Engineer: The target is the HTH luxR-type domain-containing protein from Haloquadratum walsbyi.

Target sequence: MDGSGGNIALSERQKEAWKLVEHENMSYGVAAEMMGITKDTLEKHLIACRQRKQDWQHTIEWMNGNSSNTEHE

Starting minibinder: MSKLSKSERLERILEINISQLKKVIKDYKKGPKTKEIKQAYKIIADAFAFGVFEIELIVDSDESKKLLKELKKLVKELEALI

Co-folded model of the target and the binder:
């Protein structure tokens, strides 16, 4: 078994998909066409990016939760 | 405070990321380096690298750009250690 289930840094293609859709507000169809890929492939790229964003947000939240108490007293 | 500007919020996000990544690097240097622990830190490094990528798309002030440059250095430092 190789590292097929392991975490791998995002490719430039995956980052391009995220930029086109989430920051340039392109539709999935337009973005896929511009990249020369299918919509299904574009959606897979976006899923990978969302996972990394969730990992990033969870890491920050976990560290804050360990270092700070509740806001209610 | 609900009144922070977008630029001030971005600076705070960058400062939090820098502080946390410094702690991550310190903890990695001090701890055991089993295969499983290296894998966990690779996941963390990739998460912060995504943060750098996304912040770079929206960074807008000279101060935010300075903070982003420091954050980039820390991500590369962690990657080199693993």
């Amino acid at each position: 078994m190789d590292g097929s289930g392991g975490n791998i840094a995002l490719s430039e293609r995956q980052k391009e998909a995220w930029k086109l859709v989430e920051h340039e507000n392109m539709s999935y169809g337009v973005a896929a066409e511009m990249m020369g890929i299918t919509k299904d492939t574009l959606e897979k790229h976006l899923i990978a990016c969302r996972q990394r964003k969730q990992d990033w947000q969870h890491t920050i939240e976990w560290m804050n939760g360990n270092s700070s108490n509740t806001e209610h007293e | 405070m609900s009144k922070l500007s977008k630029s001030e919020r971005l600076e705070r996000i960058l400062e939090i990321n820098i502080s946390q990544l410094k702690k991550v690097i310190k903890d990695y240097k001090k701890g055991p380096k089993t295969k499983e622990i290296k894998q966990a830190y690779k996941i963390i490094a990739d998460a912060f690298a995504f943060g750098v990528f996304e912040i770079e798309l929206i960074v807008d002030s000279d101060e935010s750009k300075k903070l982003l440059k420091e954050l980039k250095k820390l991500v590369k430092e962690l990657e080199a250690l693993i």

Analyst: All structures and binding effects here are model predictions, not experimental findings.

Engineer: The first design is Q20H+F48W. In binder helix 1, Q20 touches target I60 and M63 and hydrogen-bonds to N64; in helix 2, F48 rests against target T59 and I60. What happens?

Analyst: The modelled interaction is about the same, so the start remains the running best. H20 preserves glutamine's contacts, while W48 lies against target W56, T59 and M63. The larger ring seems tolerated.

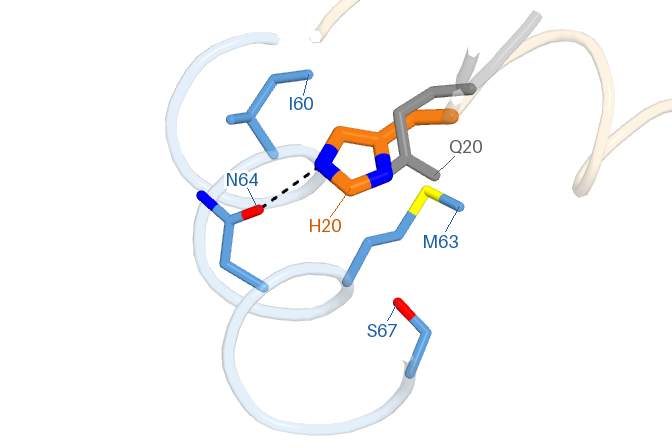
Q20H near target I60, M63 and N64, with the old side chain gray, the new one orange and target residues blue. In every panel, a dashed line is a polar contact in that particular model; the description keeps to bonds found in a majority of the models.

Engineer: What about V24I+I55L? V24, in helix 1, touches target M63, and I55, in helix 2, touches target W56.

Analyst: This is a better predicted binder and becomes the running best. Both residues keep their partners. Their hydrophobic shapes may fit more snugly, though neither edit can be credited alone.

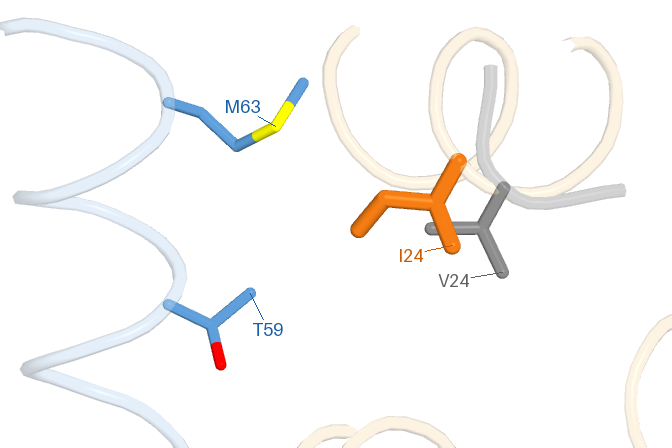
V24I beside target T59 and M63.

Engineer: And K42A? This helix 2 lysine has no lasting contact with the target.

Analyst: Predicted binding hardly moves, and K42 stays. Alanine makes no lasting contact either.

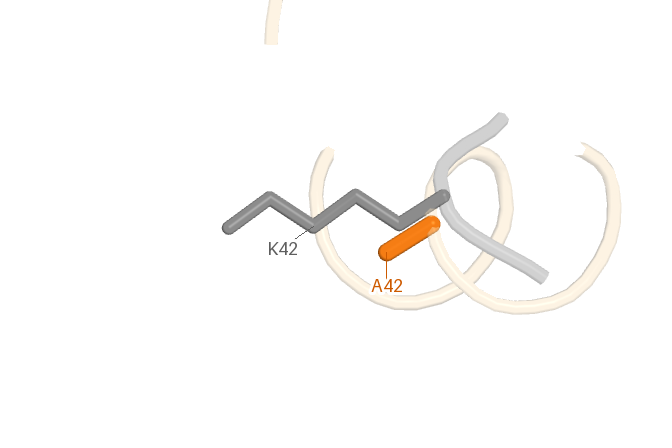
K42A, with no target residue close enough to draw.

Engineer: Next is Q20F+E54I. Q20 sits against target I60, M63 and N64. E54, in helix 2, hydrogen-bonds to target W18 and H23 and forms a salt bridge with K53.

Analyst: It is expected to bind about as well, so neither edit is kept. F20 has the same neighbours, and I54 trades polar bonds for packing against target W18, K53 and W56. Those bonds appear replaceable.

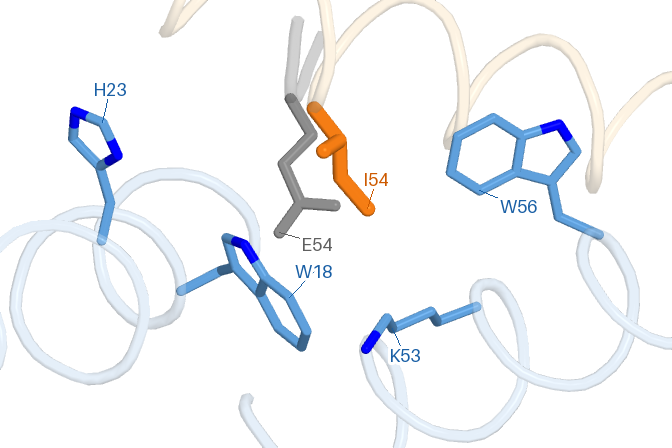
E54I among target W18, H23, K53 and W56.

Engineer: Suppose E54I, replacing that same glutamate, comes as D46A+E54I? D46, in helix 2, touches target I8.

Analyst: The modelled interaction gets stronger, making this the running best. A46 still meets target I8, and I54 again nestles against W18, K53 and W56. Shedding charges beside hydrophobic groups plausibly helps, but the edits' shares are unclear.

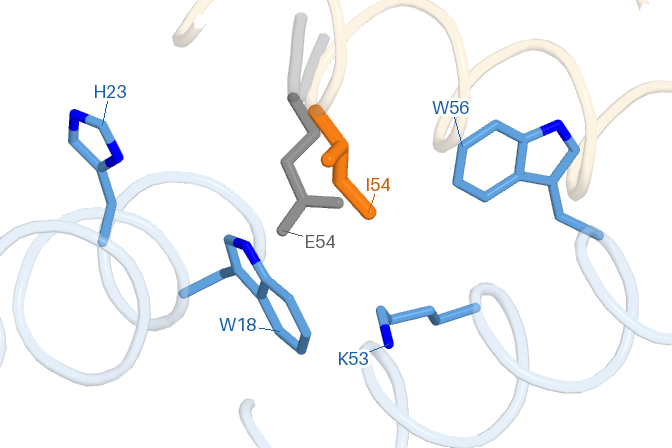
E54I with target W18, H23, K53 and W56 around it.

Engineer: How about F48M+L57T? F48 covers target W56, T59 and I60, and L57, in helix 2, lies against target K19 and H23.

Analyst: It is predicted to bind far worse and is dropped. M48 reaches only target I60, and T57 loses steady contact. Lost hydrophobic packing at either site could be responsible.

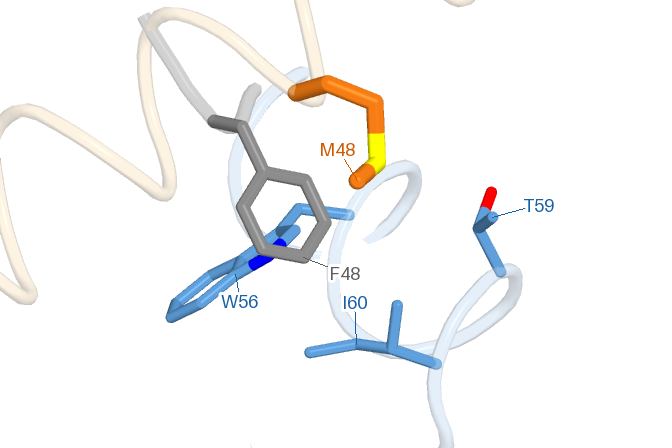
F48M near target W56, T59 and I60.

Engineer: And F53Y+L55W, both in helix 2? F53 touches target K15, and L55 touches target W56.

Analyst: This is a much poorer predicted binder, so both edits are discarded. Y53 adds a hydrogen bond to the target's K15 backbone, and W55 still meets W56, but binder Q20 loses target I60. Tryptophan's bulk may shift the binder.

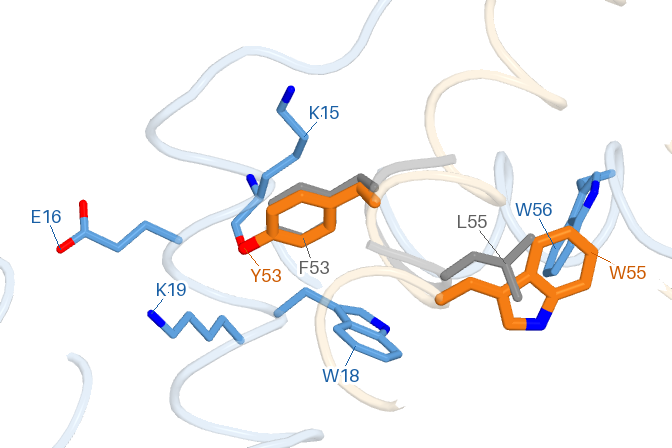
F53Y+L55W with target K15, E16, W18, K19 and W56.

Engineer: What does F50Y do alone? F50, in helix 2, is surrounded by target L10, K15, W18, C49, R52 and K53.

Analyst: The modelled interaction gets far weaker, and F50 stays. Y50 loses target K15, W18 and C49 while gaining W56, and binder I54 loses target K53 and W56. The pocket probably cannot accommodate the added hydroxyl, displacing the ring.

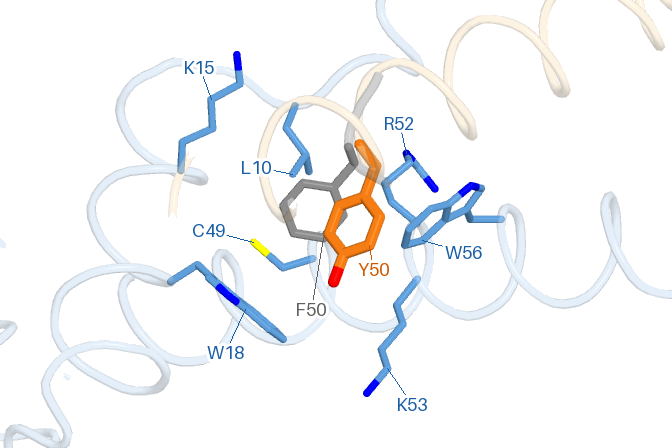
F50Y amid target L10, K15, W18, C49, R52, K53 and W56.

Engineer: Then N17D+L55F? N17, in helix 1, hydrogen-bonds to target W56 and touches I60. L55 also meets target W56.

Analyst: By the model, it is far less likely to bind, and neither edit survives. D17 loses the hydrogen bond and only grazes both residues, while F55 stays against target W56. The new charge, the bulkier ring or both could be at fault.

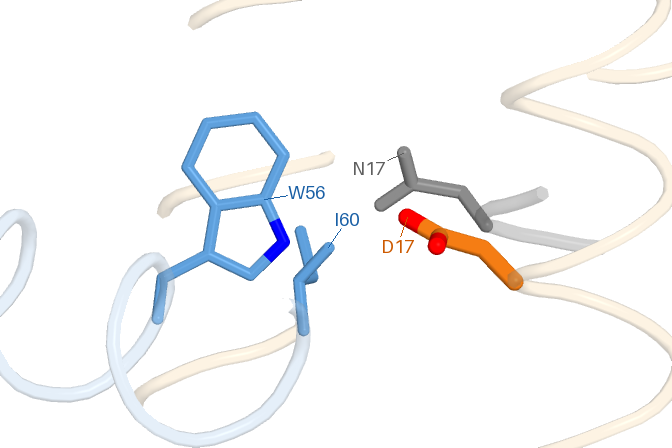
N17D near target W56 and I60.

Engineer: What about K23E+F48A? Binder K23, in helix 1, leans on target M63, and F48 covers target W56, T59 and I60.

Analyst: It is expected to be a weaker binder and is set aside. E23 has no lasting contact, and A48 just brushes target W56. Both shorter side chains give up packing, which likely explains the decline.

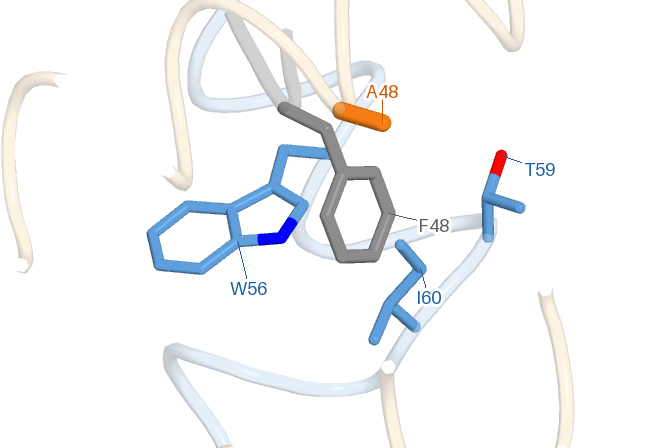
F48A beside target W56, T59 and I60.

Engineer: And Q20L+K23R? Both old residues touch target M63, and Q20 also touches I60.

Analyst: This design is predicted to bind better and takes over as the running best. L20 keeps both contacts, and R23 adds a hydrogen bond to the target's M63 backbone. That bond or leucine's hydrophobicity could account for the gain.

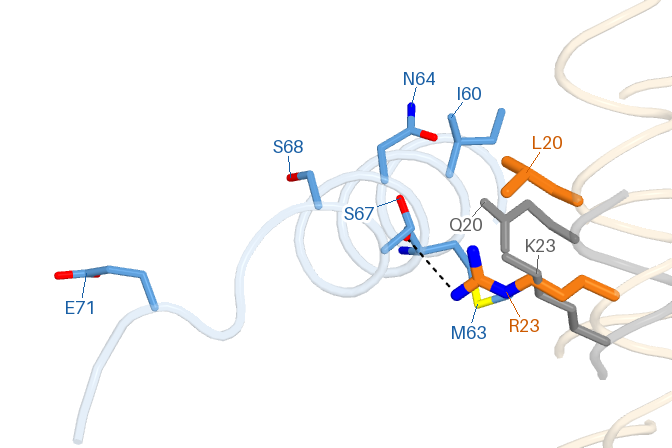
Q20L+K23R near target I60, M63, N64 and S67.

Engineer: How does F48M+L57R fare? F48 now rests on target W56 and T59, and L57 on target W18, K19 and H23.

Analyst: The modelled interaction gets much weaker, so the running best stands. M48 scarcely reaches its partners. R57 keeps target H23 but puts positive charge near K19. Repulsion may compound the lost packing.

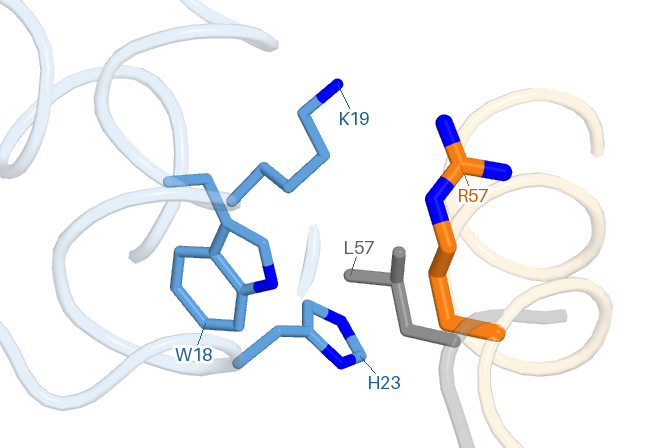
L57R facing target W18, K19 and H23.

Engineer: What about L20A? That leucine touches target I60 and M63.

Analyst: It is expected to be a stronger binder and is the new running best. A20 touches only target M63, while binder F48 regains target I60. Less bulk may let the helices settle closer, although larger residues are tolerated here.

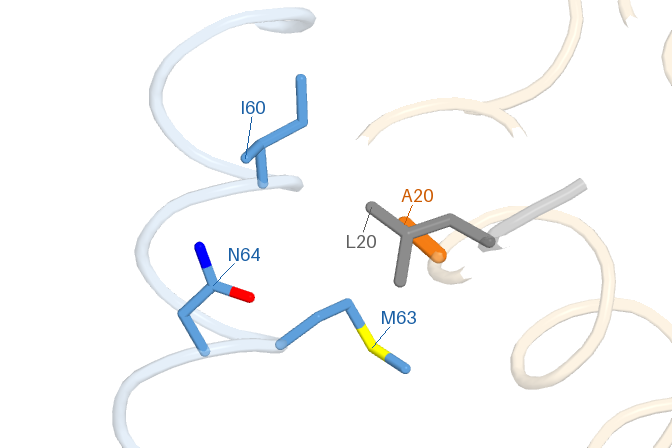
L20A beside target I60, M63 and N64.

Engineer: And F50L, in the pocket of target L10, K15, W18, C49, R52 and K53?

Analyst: That is a poorer predicted binder, so F50 remains. L50 loses target K15 and W18 but holds the rest. Leucine apparently cannot span the pocket as phenylalanine does.

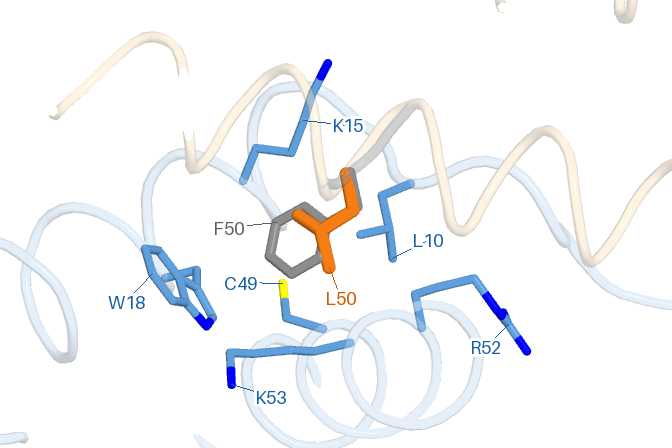
F50L among target L10, K15, W18, C49, R52 and K53.

Engineer: What of E15Q+F53Y? E15, in helix 1, has no lasting target contact, and F53 touches target K15.

Analyst: Predicted binding is essentially unchanged, and neither edit is adopted. Q15 stays off the target, while Y53 hydrogen-bonds to the target's K15 backbone without evident benefit.

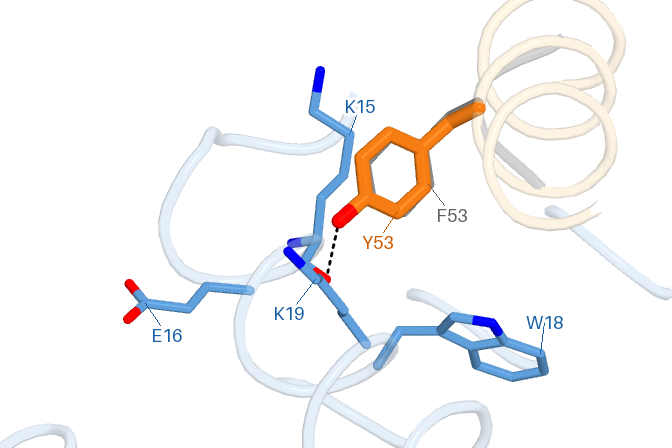
F53Y near target K15, E16, W18 and K19.

Engineer: And I13M+F53Y? I13, in helix 1, also lacks lasting target contact, and F53 again rests on target K15.

Analyst: The modelled interaction again holds level, leaving the running best in place. M13 makes no steady contact, and Y53 forms the same bond. Tyrosine seems tolerated, which points to L55W as the likelier problem in F53Y+L55W.

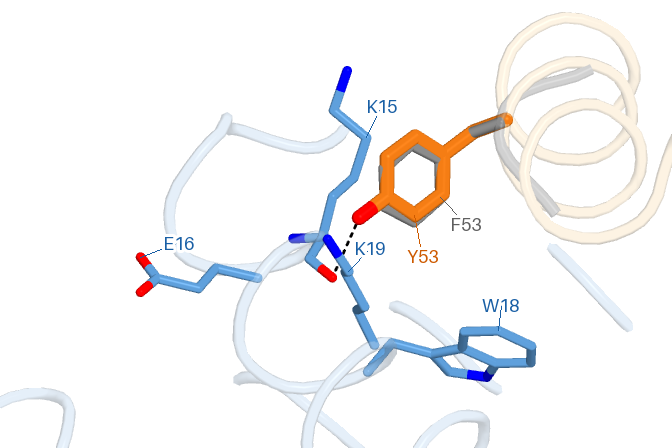
F53Y alongside target K15, E16, W18 and K19.

Engineer: Which design is best overall?

Analyst: The one carrying Q20A+K23R+V24I+D46A+E54I+I55L. It is predicted to bind far better than the start, and the model is confident in its interface.

Final sequence: MSKLSKSERLERILEINISALKRIIKDYKKGPKTKEIKQAYKIIAAAFAFGVFILELIVDSDESKKLLKELKKLVKELEALI

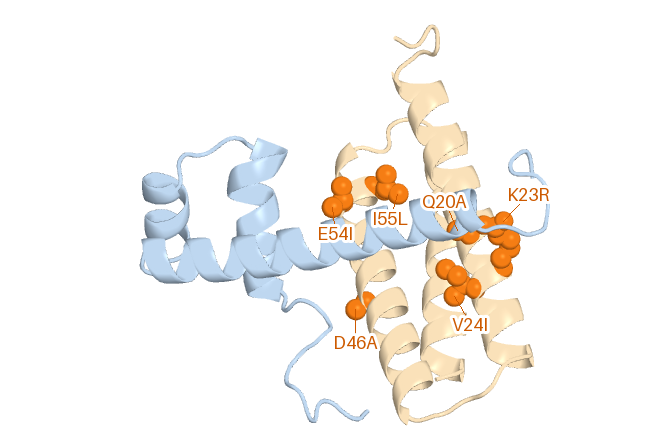
The final complex, with the target pale blue, the binder pale orange and side chains that differ from the start as orange spheres.

Engineer: What does this target want from a binder?

Analyst: The predictions favor a largely hydrophobic face. Binder F50 fills the pocket around target L10, W18 and C49, where both tyrosine and leucine fare worse. Target W56 is surrounded by binder N17, which hydrogen-bonds to it, an aromatic ring at 48, and aliphatic I54 and L55. Binder L57 lies against target K19 and H23, and position 53 accepts phenylalanine or tyrosine. Target M63 is best served by small A20, I24 and backbone-bonding R23, and target I8 by A46.

The predictions argue against designs that lose the ring at 48, put aromatics at 55, make 57 polar or positive, or add negative charge at 17 or 23. Those warnings come from paired edits, so they are less certain than the preference for phenylalanine at 50.